Client: A tryptophan on one of its helices marks the site I am asking about on the type II/IV secretion system protein of Sulfobacillus thermosulfidooxidans.

The target is: MTTTVSLSMWDLVDQQILSAETAYRLVTHVRQHHRLLVTGSSGTGKTTLLRALLHESLMPDQSVVIVQPLNEWPSLPGARDLRITGPLTMSTLDLVQTISPDYVIIDHEGDGSEILHAVVHHPYPGLLMTWNTGIQRDPAILKAWDLVVRCSRDVHYRRTVEIIHDMAIDNL

The starting nanobody is: QVQLVESGGGLVQPGGRLRLSCAASGFNVGRTTMQWYRQSPGTERELVAAIFGFPSEPDYGDSVKGRFTISRDNAKTTVYLEMNSLKPEDTATYYCSAYSGGEEYWGRGTQVTVSS

A model of the two together, with the target as the first chain:
Amino acid sequence: MTTTVSLSMWDLVDQQILSAETAYRLVTHVRQHHRLLVTGSSGTGKTTLLRALLHESLMPDQSVVIVQPLNEWPSLPGARDLRITGPLTMSTLDLVQTISPDYVIIDHEGDGSEILHAVVHHPYPGLLMTWNTGIQRDPAILKAWDLVVRCSRDVHYRRTVEIIHDMAIDNL
Amino acid sequence: QVQLVESGGGLVQPGGRLRLSCAASGFNVGRTTMQWYRQSPGTERELVAAIFGFPSEPDYGDSVKGRFTISRDNAKTTVYLEMNSLKPEDTATYYCSAYSGGEEYWGRGTQVTVSS
């Protein structure tokens, strides 16, 4: 069992995983309940980034639904959170829409286009979702997201985060 | 160890002003989200104001927008709540809180009473 210490956005900037400017853009989007897709292979820090963003954005009176394959997310201080553990299904997406939380976290290693298309038909505000592969340049998929981010490793195996699509700037 | 100590409460007339202070220790105040809550007897605790750790921006509950200002002084490791145009409904115990190391910490509170 590994004791997990949540990294803050400051920790990520201090470790040069992303620039302060990129961190500012990410947090600003999340606080506005925009929709964020975080892409990248396993082990590139997608979950770490989502936790840091939520920690810097979530007000204590707000609600969160966390959809995860295993129960690995730590407690969210002061928040009303609900954990849905297991496979991501259409009935899960319908349930989340009925709950209507302030934030939706879909921390799954999805790799099928059908699930991504299903998520775009559930237009939750404040959606933070991980995706294990790159996305196709499909206008219908891209316009569902305010921000798309890629987590990767550089040639020295250091984690990096870059914005690859920002709806406010890309003007699609 | 984390400590939060509020001060600056008191009795004030309607329309008056007060400045609350939250002296903090045991963590990096400038990089930590700090909050003010208030509670009257028989009510739920209400978020009044927050100042985020990154970026360091304020946010306010609707009932106090335009009247209250949250700020911090990193050199003094202190968070402030400037309270203007006070109303009887602002009467409450005010609590400072912080999230640090995966835990949420609270002060003991300071009483604010707005009465003529």

How do they meet?

Consultant: All structures and outcomes here are computed predictions, with no experimental confirmation. Numbering is sequential along each chain, with no antibody scheme.

That tryptophan is target Trp10. Binder Arg31, in CDR1, lies against it and forms a salt bridge with target Asp14. In CDR2, binder Phe54 nestles among target Met9, Trp10, Ala23 and Tyr24, while binder Glu57 pairs with the target's own Arg31. The framework meets target Met59 and Pro60, and CDR3 reaches target His55 and Pro77.

Client: What do Ala50→Pro and Phe52→Tyr do in the binder's CDR2?

Consultant: They are predicted to be harmless but bring no gain, so the starting design remains the baseline. Proline touches target Met59, as alanine does. Tyrosine keeps phenylalanine's contacts with target Arg31 and Met59 but loses Glu56 and Ser57. New packing elsewhere, including binder Phe54 against target Val13, may compensate.

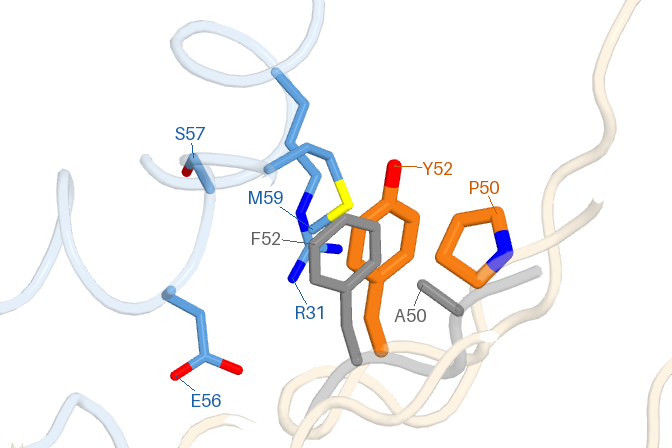
Phe52→Tyr and Ala50→Pro, with old side chains gray, new ones orange, and target Arg31, Glu56, Ser57 and Met59 blue. The close-ups each come from a single predicted structure, whose polar contacts are dashed; the text counts only contacts that most of the models share.

Client: And Phe52→Trp with Phe54→Trp?

Consultant: Predicted affinity falls. No reliable pose emerges, so the new contacts are unknown. Both phenylalanines already sit closely against the target, and one or both spaces may be too small for an indole ring.

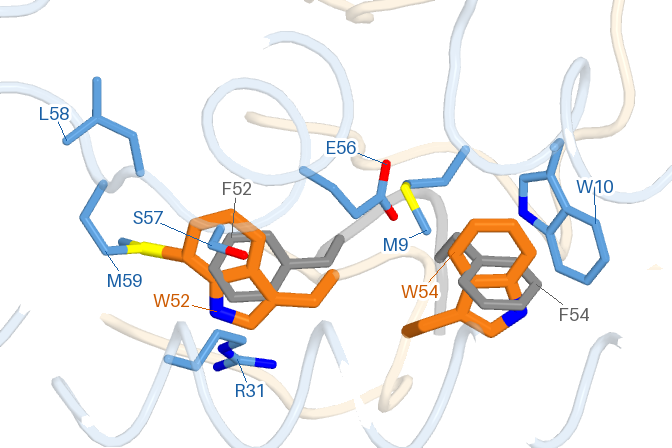
Phe54→Trp and Phe52→Trp near target Met9, Trp10, Arg31 and Met59.

Client: What about Ala50→Ile alone?

Consultant: Computed binding goes up, and this becomes the baseline. Both side chains touch target Met59, but the larger, branched isoleucine probably fills the space beside that nonpolar residue better. The backbone of binder Gly53 also gains a hydrogen bond to target Glu56.

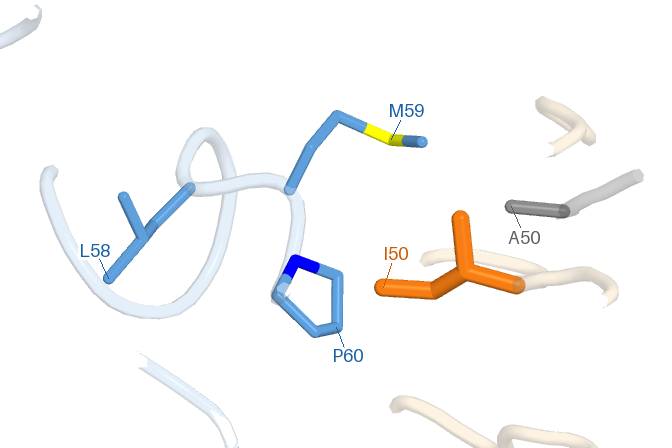
Ala50→Ile beside target Leu58, Met59 and Pro60.

Client: How do Arg31→Asn and Thr33→Ser in CDR1 fare with Gly101→Ser in CDR3?

Consultant: The design is far inferior by the score, and its placement is uncertain. Asparagine lacks the charge for arginine's salt bridge to target Asp14 and offers Trp10 less surface, a plausible cause. But in the baseline, binder Thr33 hydrogen-bonds to target Glu56 and binder Gly101 grazes target Ser6, so those mutations may contribute.

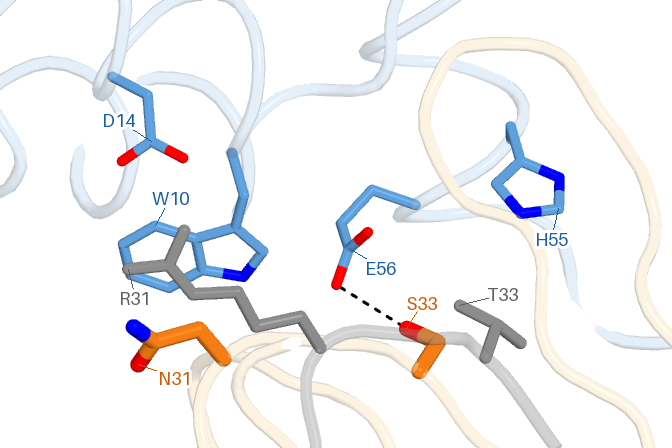
Arg31→Asn and Thr33→Ser with target Trp10, Asp14, His55 and Glu56.

Client: What happens with Ile50→Met?

Consultant: Predicted affinity decreases sharply. Isoleucine rests against target Met59, whereas the methionine design has no dependable pose. Being hydrophobic is apparently not enough here: the longer, more flexible chain may overrun a space that suits a compact one.

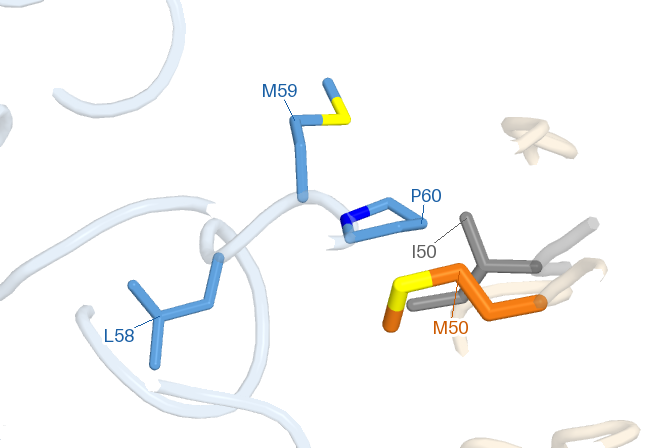
Ile50→Met next to target Leu58, Met59 and Pro60.

Client: And Gly53→Leu, Glu57→Asn and Asp59→Ser, all in CDR2?

Consultant: Together they are predicted to be very harmful, leaving the complex poorly defined. Leucine may crowd the spot where glycine's backbone bonds to target Trp10 and Glu56. Asparagine cannot replace glutamate's salt bridge to target Arg31, and serine shortens a side chain that touches target Met59. These effects cannot be separated.

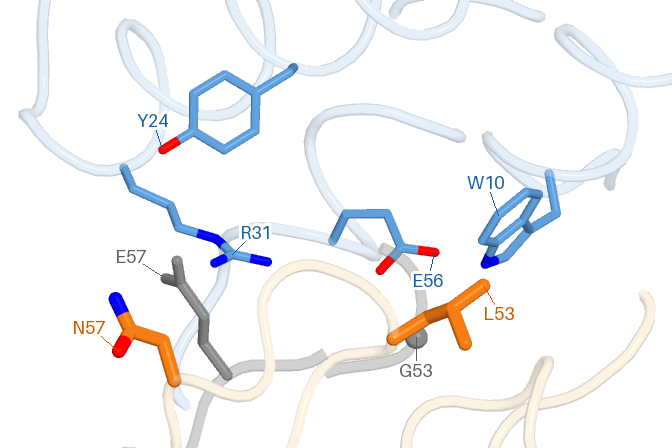
Gly53→Leu and Glu57→Asn, laid onto the baseline's pose, with target Trp10, Tyr24, Arg31 and Glu56.

Client: What of Phe52→Asp and Gly53→Phe, with Tyr99→Thr in CDR3?

Consultant: Computed binding goes down steeply, with no trustworthy pose to inspect. Aspartate swaps a ring lying against target Arg31, Glu56 and Ser57 for a charge that Glu56 could repel. Phenylalanine adds bulk where glycine approaches closely, and threonine may be too short to keep tyrosine's packing and hydrogen bond with target His55. Any of these could be responsible.

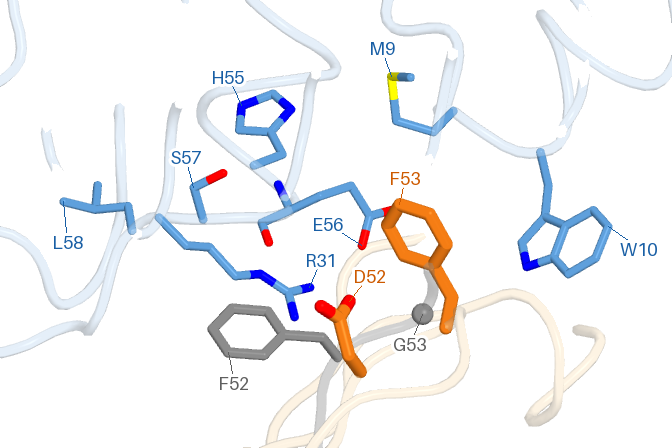
Gly53→Phe and Phe52→Asp, superimposed on the baseline's pose, with target Trp10, Arg31, Glu56 and Ser57.

Client: How does Arg31→Leu with Phe54→Tyr compare?

Consultant: It is far inferior by the score and cannot be placed with confidence. Leucine could cover some of target Trp10 but cannot pair with Asp14. Tyrosine brings a hydroxyl into phenylalanine's largely nonpolar pocket by target Met9 and Ala23. Either could be costly.

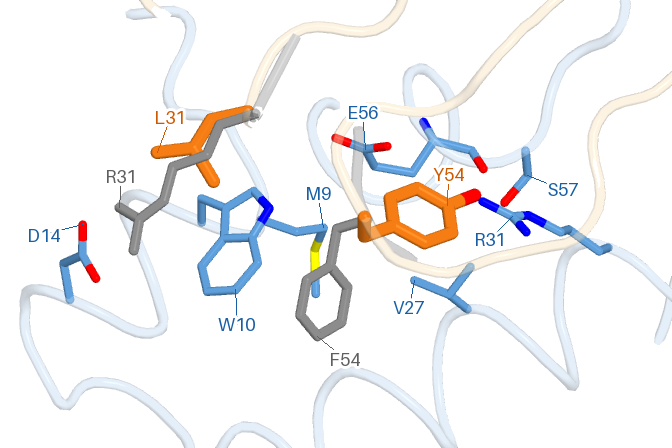
Phe54→Tyr and Arg31→Leu, overlaid on the baseline's pose, with target Met9, Trp10, Asp14 and Val27.

Client: And Thr33→Asn in CDR1 with Pro55→Val in CDR2?

Consultant: Predicted affinity rises, and both join Ile50 in the baseline. Asparagine trades threonine's hydrogen bond to target Glu56 for one to the backbone of target His55. Valine keeps proline's packing against target Tyr24, Val27 and Arg31, and binder Phe54 now leans on target Glu56. Some CDR2 backbone bonds to target Arg31 and Glu56 disappear. Removing proline's constraint may let the loop settle better, but neither mutation earns sole credit.

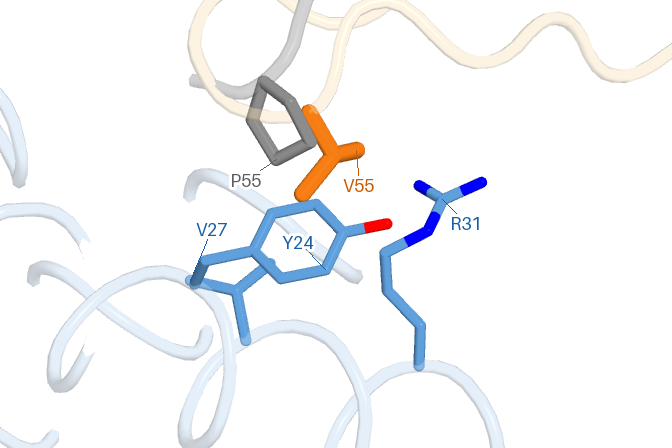
Pro55→Val against target Tyr24, Val27 and Arg31.

Client: What do Arg31→Tyr and Phe52→Met give?

Consultant: Predicted affinity falls a long way, and no clear binding mode remains. Tyrosine might stack on target Trp10 but lacks arginine's charge for Asp14. Methionine replaces a flat ring that spans target Arg31, Glu56, Ser57 and Met59. Losing binder Arg31 again accompanies a large drop, though always alongside other mutations.

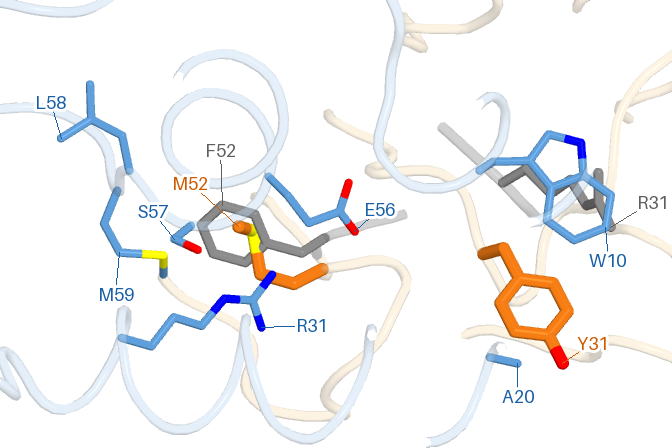
Phe52→Met and Arg31→Tyr with target Trp10, Arg31, Glu56 and Met59.

Client: What about Asn33→Lys and Gln35→Tyr in CDR1?

Consultant: Computed binding holds about level, and the baseline stays. Lysine keeps the bond to target His55's backbone, adds one to that of Leu58 and lies along Glu56. Tyrosine reaches target Pro60, where glutamine has no lasting contact. The extra contacts bring no evident gain, for reasons the structure leaves unclear.

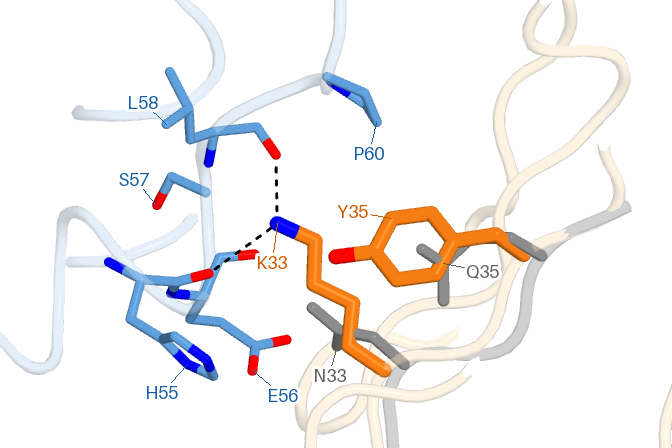
Asn33→Lys and Gln35→Tyr by target His55, Glu56, Leu58 and Pro60.

Client: And Gly53→Ser with Ser56→Asp in CDR2?

Consultant: This design is superior by the score and becomes the baseline. Where glycine bonds only to target Trp10, through its backbone, serine hydrogen-bonds to both Trp10 and Glu56. A small hydroxyl suits a gap between an indole and a carboxylate. Binder position 56 has no persistent contact either way, so Ser53 is the likelier contributor, although it is not isolated.

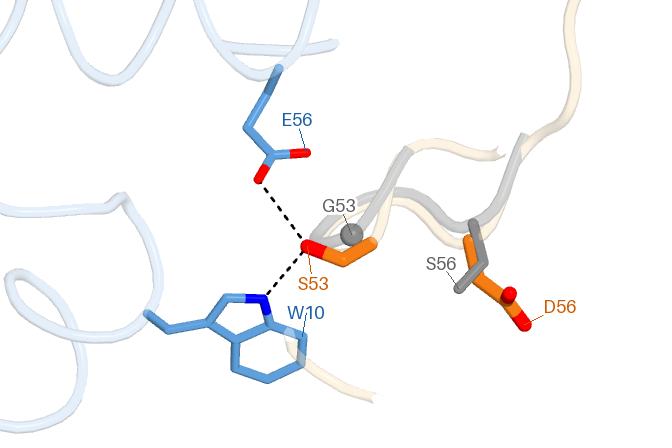
Gly53→Ser and Ser56→Asp with target Trp10 and Glu56.

Client: What if Ser53→Gly and Val55→Pro restore those starting residues?

Consultant: Predicted affinity decreases greatly. Glycine keeps a backbone bond to target Trp10 but loses the link to Glu56. Proline touches target Tyr24 and Val27 but misses Arg31. Binder Phe54 regains a backbone bond to target Arg31 while losing its packing with target Val13 and Glu56. This suggests that serine, valine or both help seat the loop.

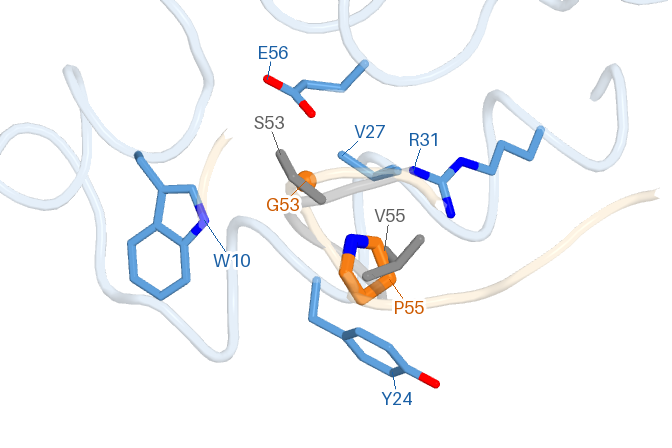
Val55→Pro and Ser53→Gly among target Trp10, Tyr24, Val27, Arg31 and Glu56.

Client: How about Gly30→Leu in CDR1 with Phe54→Leu?

Consultant: The pair is predicted to be harmless, though without benefit, and is not kept. Binder position 30 only brushes target Trp10 either way. Leu54 occupies phenylalanine's pocket, exchanging target Val13 for Val27, so an aromatic ring seems dispensable there.

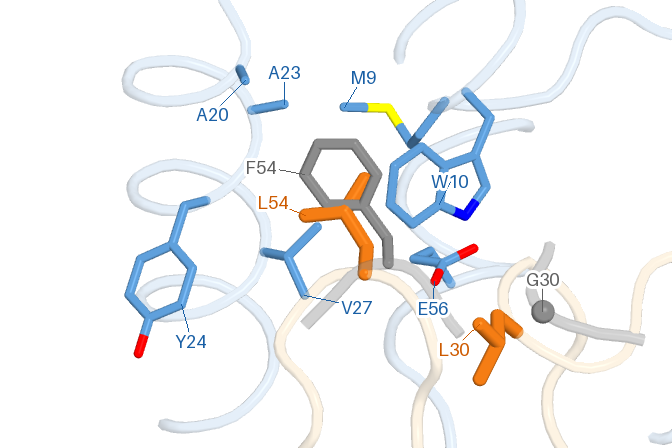
Phe54→Leu and Gly30→Leu with target Met9, Trp10, Ala23, Tyr24 and Val27.

Client: And Phe54→Met, with Ser100→Tyr and Glu104→Gln in CDR3?

Consultant: Predicted affinity increases, and all three enter the baseline. Methionine also exchanges target Val13 for Val27, and its flexible chain may fit the pocket more closely. Binder Asn33 gains a bond to target Glu56's backbone. Binder position 100 still has no stable contact, and Gln104 now just grazes target Pro77. Since leucine reaches the same pocket residues without a gain, the contacts do not settle which mutation helps.

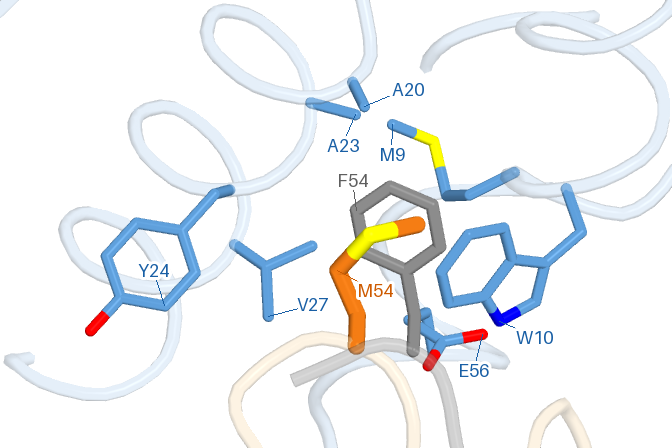
Phe54→Met among target Met9, Trp10, Ala23, Tyr24 and Val27.

Client: What do Ile50→Ala and Ser53→Ala do?

Consultant: Computed binding goes down heavily. Isoleucine's packing against target Met59 and Pro60 shrinks to a faint touch on Met59, and serine's hydrogen bonds to target Trp10 and Glu56 vanish. Binder Glu57 also loses its salt bridge to target Arg31. Both truncations probably matter, in unknown shares.

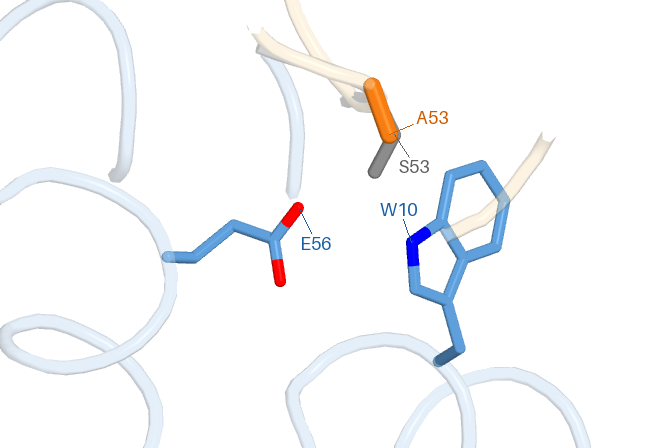
Ser53→Ala beside target Trp10 and Glu56.

Client: Which design is best overall?

Consultant: The one carrying Thr33→Asn, Ala50→Ile, Gly53→Ser, Phe54→Met, Pro55→Val, Ser56→Asp, Ser100→Tyr and Glu104→Gln. It is far superior to the start by the score, with a confidently predicted interface.

Its sequence is: QVQLVESGGGLVQPGGRLRLSCAASGFNVGRTNMQWYRQSPGTERELVAIIFSMVDEPDYGDSVKGRFTISRDNAKTTVYLEMNSLKPEDTATYYCSAYYGGEQYWGRGTQVTVSS

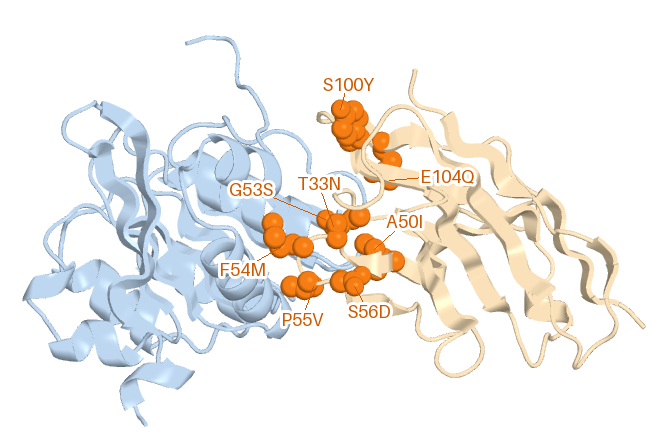
The whole final complex, with the target pale blue, the binder pale orange and side chains that differ from the start as orange spheres.

Client: So what does this target want from a binder?

Consultant: The predictions favor an interface carried by CDR2. Binder position 50 suits a branched hydrophobic side chain against target Met59 and Pro60, and 52 a phenyl-sized ring. Position 53 suits a small hydroxyl bonding to target Trp10 and Glu56. A nonpolar side chain at 54, methionine in the best design, fills the pocket beside Trp10, with valine at 55 against target Tyr24 and Val27.

Around that core, they favor keeping binder Arg31 on target Trp10 and Asp14, binder Glu57 and Asp59 paired with target Arg31, a hydrogen-bond donor at binder position 33, and binder Tyr99 against target His55 and Pro77.

They argue directly against methionine at binder position 50. On evidence from combined mutations only, they also discourage replacing binder Arg31, removing the acids at 57 and 59, putting bulk at 53, or enlarging both 52 and 54 to tryptophan.